Mutations in a minibinder designed against a DUF1878 family protein

The target is a bacterial DUF1878 family protein, or possibly one domain of it.

Target sequence: MDETYFNTKDIAKRNALLKQLIFDLPEDGKDFFLKAYKKERYLDMRLTAIRGYAAFASQEEVAVLMNKMLEILKRRPESTPYNYQEYEILRSAFLMPYLLEKYPYDCFEKFNEQLEKQYDAMPEVYKGIFTCNDKGEHIQLIPPVVVRKQIEEFLRG

Starting binder sequence: SKEALRERPDEFIRLVYKYHSSEIFEYMDENPAESEDDEDDPELQRMIKKMDETFKSLLEIRDIILQ

Folding the sequences together gives this model.
């Protein structure tokens, strides 16, 4: 079970597995979700792991991870398009709204305040580029060669 | 065509975004984290910087077109 998730490279599949494990908690869930947090590179996947971790851990333990998340978030350039996809997913109903409703933790409020500040500062053209659903699911990755063909079609008219 | 780009610059910008983000996400999926901080991965930082610089230029051009 744990090895299946940790052996999965595709982000959409990895996201689905991690969410399934949040709803069907693994035997040693505290250590499992901490390991998942440490291995993931996406802020939204790290926060997904923190959602699972929070079911086992104290407010203080959750705050350690969220404070690291907040420091990373603050270093992001406000105008960079790299942030767009993560911000949309982090703001989904599965992640920040759920955590804020479920837990009265200052660390979630502080992270959300900074996230909304940086999201509001982004150019409007970026806010509509990546579509995510309210379940906090990663959209299936499109290979770069396919997107290049879409660009070529656009330029042809 | 020049007409498509001039008439729909935001759509073009969104396609270029999808292209660059697809490269970054493909890299991240094939290269699991060794640390909690993406700043410890110089290749990822190079890709992010290139994307950021590209989009600063695209937004400047967009503003000229839409004057």
């Amino acid at each position: 079970m744990d090895e299946t998730y940790f052996n999965t490279k595709d982000i959409a599949k990895r996201n689905a597995l991690l969410k399934q494990l949040i709803f069907d908690l693994p035997e040693d869930g505290k250590d499992f979700f901490l390991k998942a947090y440490k291995k993931e590179r996406y802020l939204d996947m790290r926060l997904t792991a923190i959602r699972g971790y929070a079911a086992f851990a104290s407010q203080e333990e959750v705050a350690v991870l969220m404070n690291k998340m907040l420091e990373i978030l603050k270093r992001r350039p406000e105008s960079t398009p790299y942030n767009y996809q993560e911000y949309e997913i982090l703001r989904s109903a599965f992640l920040m709204p759920y955590l804020l409703e479920k837990y009265p933790y200052d660390c979630f409020e502080k992270f959300n305040e900074q996230l909304e500040k940086q999201y509001d500062a982004m150019p409007e053209v970026y806010k509509g580029i990546f579509t995510c659903n309210d379940k906090g699911e990663h959209i299936q990755l499109i290979p770069p060669v396919v997107v290049r063909k879409q660009i070529e079609e656009f330029l042809r008219g | 065509s020049k007409e498509a780009l001039r008439e729909r610059p935001d759509e073009f910008i969104r396609l270029v975004y999808k292209y660059h983000s697809s490269e970054i996400f493909e890299y991240m999926d094939e290269n699991p984290a060794e640390s909690e901080d993406d700043e410890d991965d110089p290749e990822l930082q190079r890709m992010i910087k290139k994307m950021d610089e590209t989009f600063k230029s695209l937004l400047e051009i967009r503003d000229i077109i839409l004057q």

All structures and binding changes described here are computational predictions, not experimental observations.

1. Benchmarked against the starting binder, which is the first template, the R14E+L15Q+E39F variant ranks far lower for predicted binding. In the template, binder R14 and L15, both in helix 2, lie against target I129 and the Q150/I151/F154 patch, respectively, and loop residue E39 forms a salt bridge with target R75. The variant yields no reliable bound structure, so its contacts are unknown. A polar amide on a largely hydrophobic patch, a charge reversal and a lost ion pair could each contribute. The template is retained.

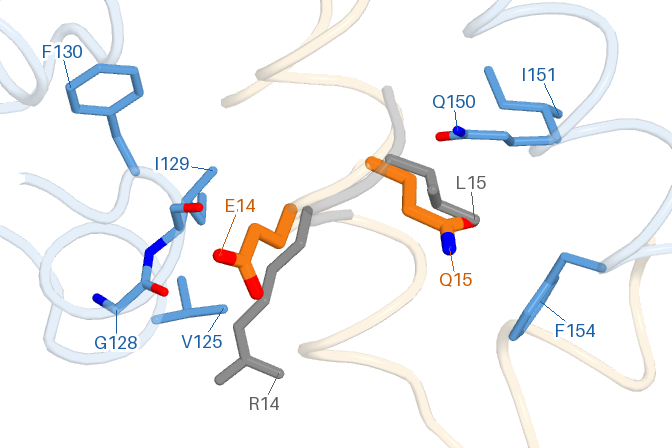
R14E and L15Q, overlaid on the template's pose near target V125, I129, Q150, I151 and F154, with old side chains in gray, new ones in orange and target residues in blue. Each close-up shows one of several predicted models, with close polar atoms joined by dashes; the discussion ignores those that don't recur across predictions.

2. Should the binder carry R8H+R14L+I48L, its affinity is predicted to fall. The template's R8, in the loop before helix 2, rests on target F154, R14 meets target I129, and I48 in helix 3 meets target Y82. The variant cannot be placed with confidence. Histidine and leucine have less reach than the arginines they replace, which may matter, but the cause is unresolved and the mutations are not kept.

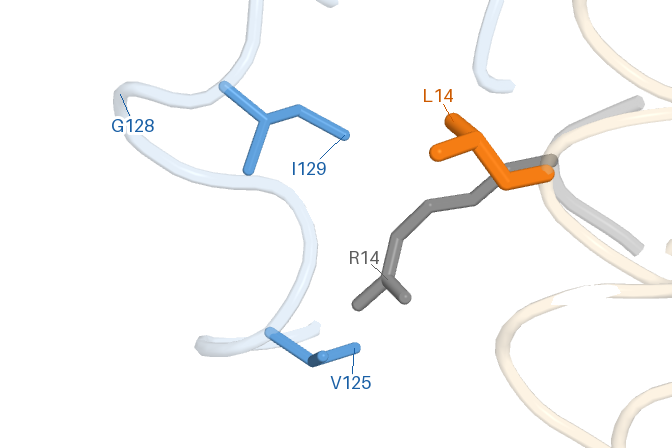
R14L beside target V125, G128 and I129.

3. On a first assessment, S1W+F12Y+K18M seems to hurt predicted binding. In the template, the binder's N-terminal S1 makes a main-chain hydrogen bond with target L155. In helix 2, F12 covers target F154 and L155, and K18 touches target V147. The variant's binding mode is uncertain. One possibility is that the hydroxyl of Y12 is poorly accommodated among nonpolar side chains, although the other mutations may also contribute. The template stands.

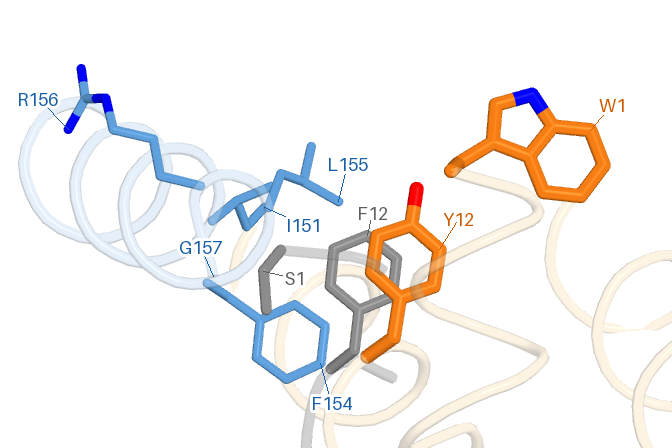
F12Y and S1W near target I151, F154, L155 and R156.

4. Compared with the template, E11M+R14Q ranks about equally for predicted binding. Both sites are in binder helix 2. M11 lies on target F154, as E11 does. Q14 preserves the arginine's contact with target I129, adds one with V125 and hydrogen-bonds to the V125 backbone, while binder A4 loses touch with F154. Position 14 thus appears not to require a positive charge, at least alongside M11. With no net gain, neither mutation is adopted.

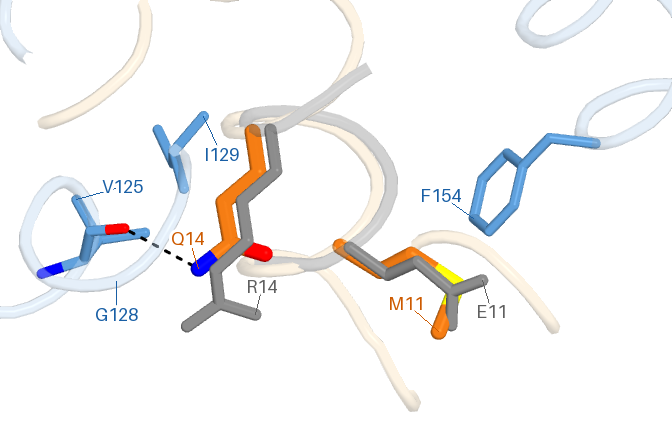
R14Q and E11M with target V125, G128, I129 and F154.

5. With L15F+Y17V+K56R, affinity is expected to drop sharply. Binder L15 occupies the target's Q150/I151/F154 patch, whereas K56 in helix 3 has no persistent partner. Binder Y17, in helix 2, nestles against target P81, Y84 and I129 and hydrogen-bonds to the backbone of P81 and Q85. No dependable complex emerges for the variant. Valine offers neither the ring nor the hydroxyl of tyrosine, and phenylalanine may fit the leucine site poorly. The template is unchanged.

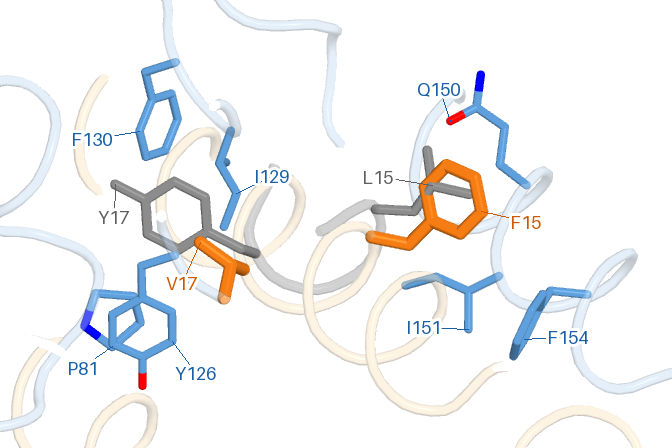
Y17V and L15F amid target P81, Y126, I129, F130, Q150, I151 and F154.

6. F12R+D37E+E39S appears detrimental to modelled binding. The template's F12 contacts target F154 and L155, while D37 and E39, in the long loop between helices 2 and 3, both pair with target R75. The variant's position on the target is unresolved. It puts a charge at a hydrophobic site, lengthens one acidic side chain and removes another, any of which could be costly. It is set aside.

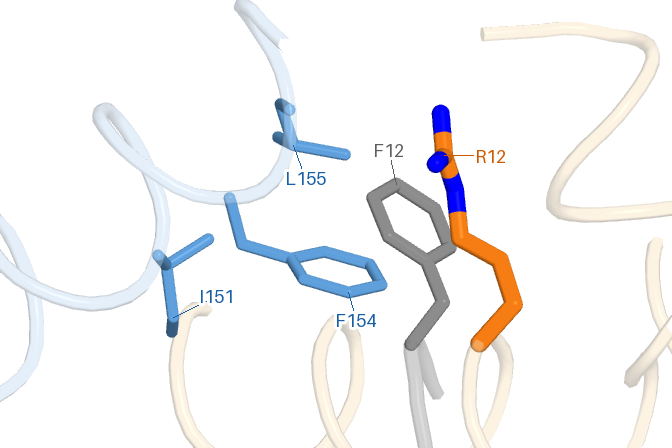
F12R next to target I151, F154 and L155.

7. Against the template, L15G+Y17W+D52Y ranks much lower for predicted binding. Binder L15 and Y17 are well engaged in the template, whereas D52 in helix 3 only grazes target S79, T80 and P81. The variant has no trustworthy pose. Glycine removes the side chain that meets target I151 and F154 and tends to destabilize helices, and tryptophan is unlikely to reproduce the tyrosine's hydrogen bonds to the target backbone. None of these mutations is carried forward.

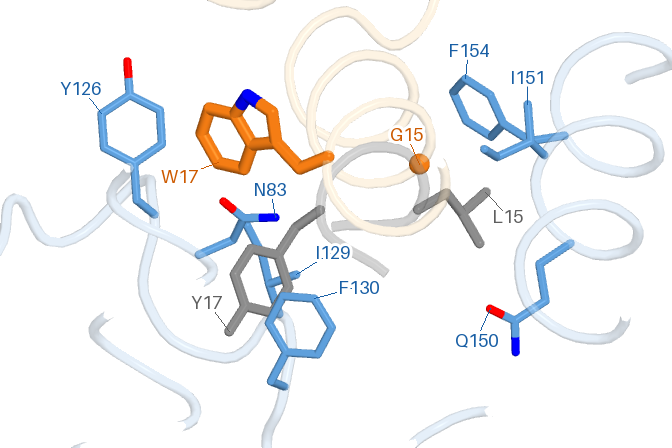
Y17W and L15G near target N83, Y126, I129, F130, Q150, I151 and F154.

8. If the binder carries E11S+Y17F, its computed affinity falls. Serine shortens the binder side chain that rests on target F154, and phenylalanine keeps the ring at position 17 but lacks the hydroxyl. The modelled complex is too uncertain to show new contacts. The result suggests that the tyrosine's hydrogen bonds to the target backbone matter, although E11S could share responsibility. The template is kept.

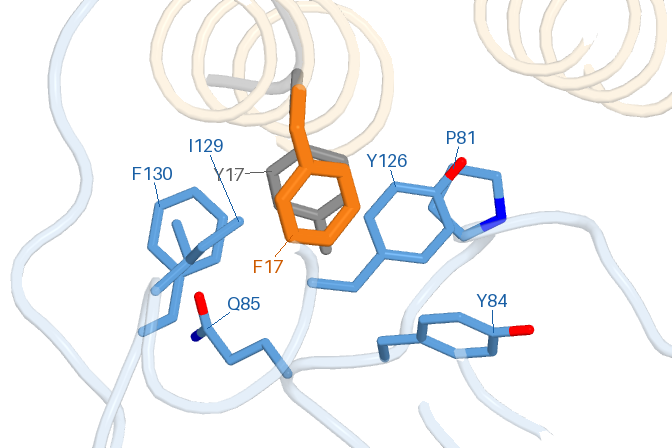
Y17F among target P81, Y84, Q85, Y126, I129 and F130.

9. Y19F+S22A appears to help predicted binding. Both positions are in binder helix 2. F19 contacts target P144, V147, R148 and I151, just as Y19 does. A22 stays against target P144 but gives up the serine's hydrogen bond to the I142 backbone, and binder E36 gains close contact with target K68. Each mutation removes a hydroxyl from a mostly nonpolar surface, which may lower the cost of shedding water, and alanine also favors helix formation. Their separate contributions are unknown. This variant becomes the template.

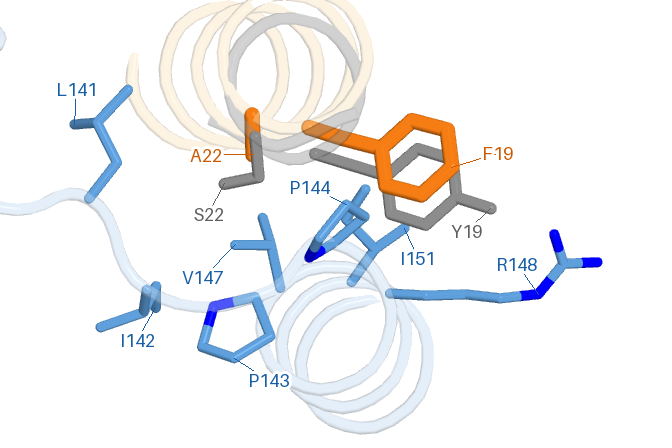
Y19F and S22A facing target I142, P144, V147, R148 and I151.

10. Benchmarked against the new template, R8M+Y17K+E23D ranks far lower for predicted binding. In this template, binder Y17 hydrogen-bonds to the target backbone from P81 to Y84 and is surrounded by target Y82, Y84, Y126, I129 and F130. Binder R8 touches target F154, and E23 in helix 2 touches target P144. The variant cannot be reliably positioned. A flexible, charged lysine is probably a poor substitute for tyrosine in this site, though the other changes may add to the loss. The template is retained.

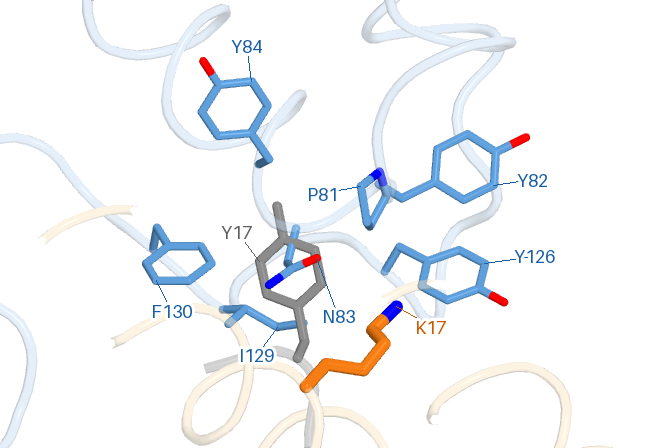
Y17K with target P81, Y82, N83, Y84, Y126, I129 and F130.

11. Should the binder carry L15F+D37S, its affinity is predicted to fall steeply. Binder F15 still meets target Q150, I151 and F154, but S37 merely brushes target R75, losing the aspartate's salt bridge. Binder M51 and F55 gain contact with target P81, while R14 loses a hydrogen bond to the backbone of target K127, and Y17 loses those to N83 and Y84. The larger ring may displace helix 2, or the missing ion pair may loosen the long loop. Neither mutation is kept.

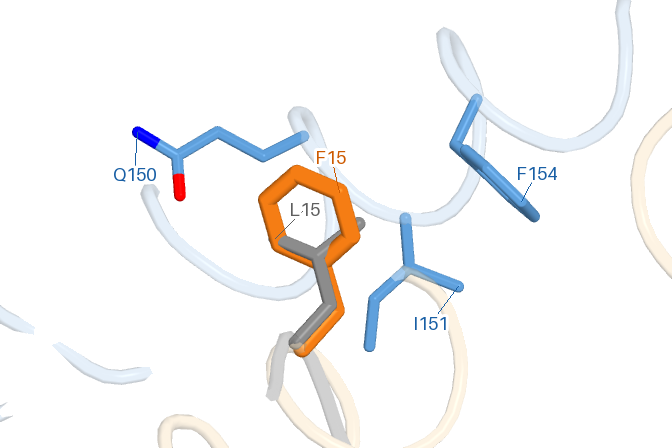
L15F against target Q150, I151 and F154.

12. A22K+I48V seems to hurt modelled binding severely. Binder K22 reaches target L141 as well as P144, whereas the smaller V48 keeps target Y82 but loses P77. Binder E30 gains a salt bridge with target K9, and D52 gains contact with target T80. However, binder R14 and S21 lose hydrogen bonds to the backbone of target K127 and Y82, respectively. A long, charged side chain may be ill suited to the nonpolar site that alanine occupies, and valine may leave a gap. The template stands.

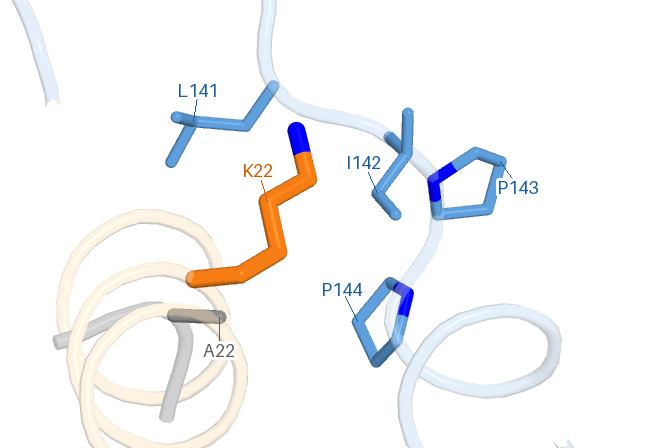
A22K beside target L141, I142, P143 and P144.

13. Relative to the template, L15Q+M51R+F55V ranks much lower for predicted binding. Binder L15 lies on the target's I151/F154 surface, and in helix 3, M51 contacts target Y82 while F55 contacts target T80 and Y126. No credible bound arrangement is obtained for the variant. Making two hydrophobic side chains polar and shrinking another plausibly weakens the grip of both helices. The variant is set aside.

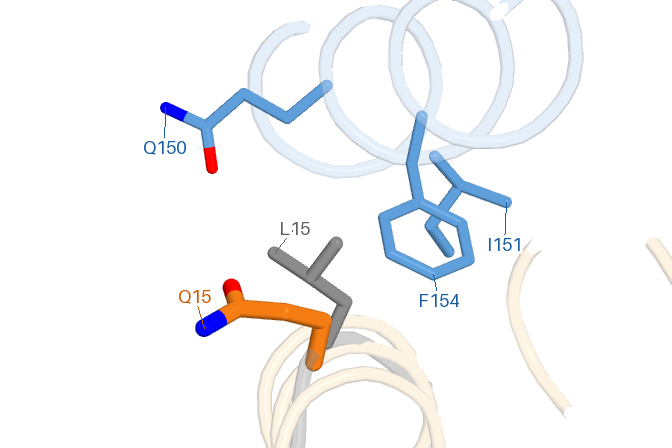
L15Q, overlaid on the template's pose, with target Q150, I151 and F154.

14. With E36D+D38P+F55L, affinity is expected to rise substantially. In the binder's long loop, D38 makes only marginal contacts, whereas P38 fits against target R41, R46 and I72 and forms a backbone hydrogen bond with R41. D36 keeps the backbone hydrogen bond to target R46 and still touches K68, but loses contact with Y37, and the K68 salt bridge passes to binder D37. Binder S35 gains a main-chain hydrogen bond with target K38, and L55 preserves the phenylalanine's contacts with target T80 and Y126. Losses include the contact of binder E39 with target R75 and the hydrogen bond of binder Y17 to target N83. Proline may stiffen the loop in a shape that suits this basic surface, although no mutation is tested alone. This variant becomes the template.

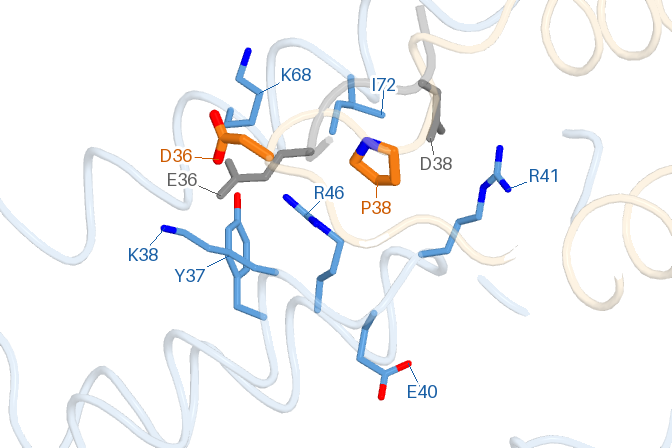
E36D and D38P among target Y37, K38, R41, R46, K68 and I72.

15. D10N+F25Y+D52E appears to weaken predicted binding. In binder helix 2, N10 retains contact with target V125, and Y25 meets target Y42, N83 and L141, as F25 does. In helix 3, E52 still touches target P77 but loses the aspartate's contact and hydrogen bond with T80. Binder Y17 also loses touch with target P81, and S35 loses its backbone hydrogen bonds to target K38 and R46. The longer acid may miss T80, and the added hydroxyl finds no evident partner to offset its burial. The template is unchanged.

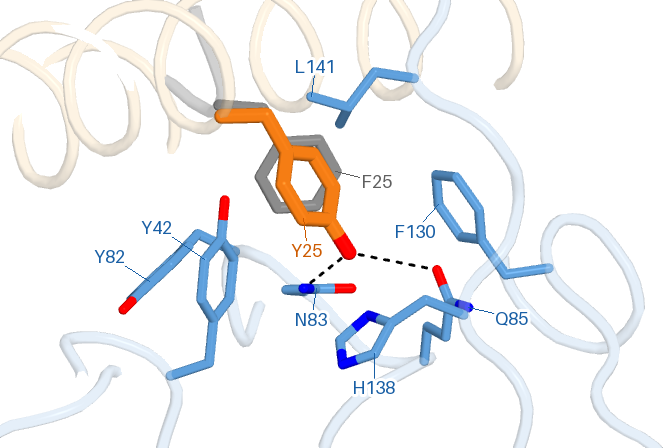
F25Y near target Y42, Y82, N83, F130 and L141.

16. Compared with the template, A4E+P32L+K56R ranks far lower for predicted binding. In binder helix 1, E4 loses the alanine's contact with target F154. Loop residue L32 forms a backbone hydrogen bond with target R41, which P32 only skims, and R56 lacks even the lysine's slight contact with target S79 and T80. Binder D29 and M51 gain contact with target I11 and P81, respectively, but Y17 and S21 lose hydrogen bonds to the target backbone at P81, Y82 and Y84. Removing a proline may relax the loop, though the local contacts do not readily explain these distant losses. The mutations are not adopted.

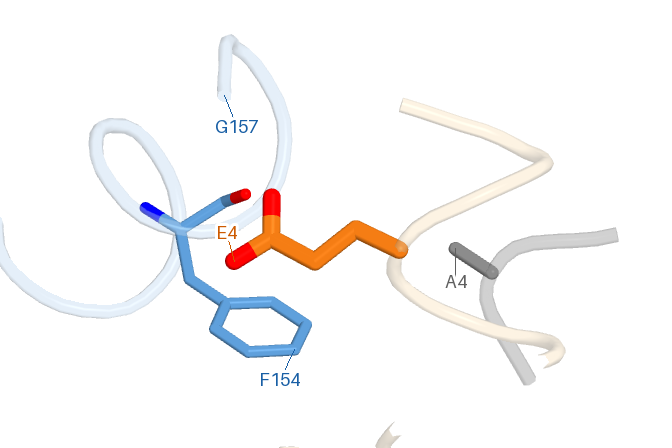
A4E near target F154 and G157.

The best design overall is variant 14, which carries Y19F+S22A+E36D+D38P+F55L. It ranks far above the starting binder for predicted binding, and its interface is modelled with confidence.

Final binder sequence: SKEALRERPDEFIRLVYKFHSAEIFEYMDENPAESDDPEDDPELQRMIKKMDETLKSLLEIRDIILQ

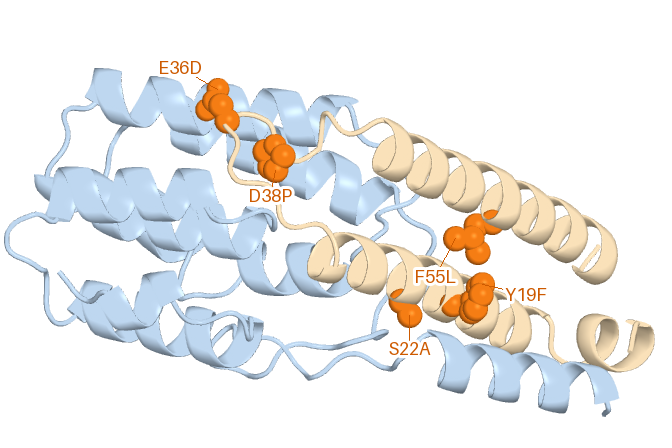
The whole final complex, with the target in pale blue, the binder in pale orange and side chains that differ from the start as orange spheres.

The predictions favor a binder whose helix 2 presents nonpolar side chains to the target surface from P144 to L155: phenylalanine at 12, leucine at 15, phenylalanine at 19 and a small alanine at 22. They also favor phenylalanine at 25, against target Y42 and L141, and tyrosine at 17, which combines ring contacts with hydrogen bonds to the target backbone around P81 and Y84. Every variant that replaces binder F12, L15 or Y17 is predicted to bind less well, although each also carries other mutations.

In the long loop, the predictions favor proline at 38 together with aspartate at 36, and acidic side chains at 37, 39 and 41 to pair with target K68, R75, R76 and R41. In helix 3, they favor hydrophobic I48, M51 and L55 against target P77, T80, Y82 and Y126, with D52 hydrogen-bonding to T80. They argue against placing charges or extra hydroxyls on the nonpolar surfaces, resizing L15, removing the loop's acids, or accepting a new contact at the expense of hydrogen bonds to the target backbone.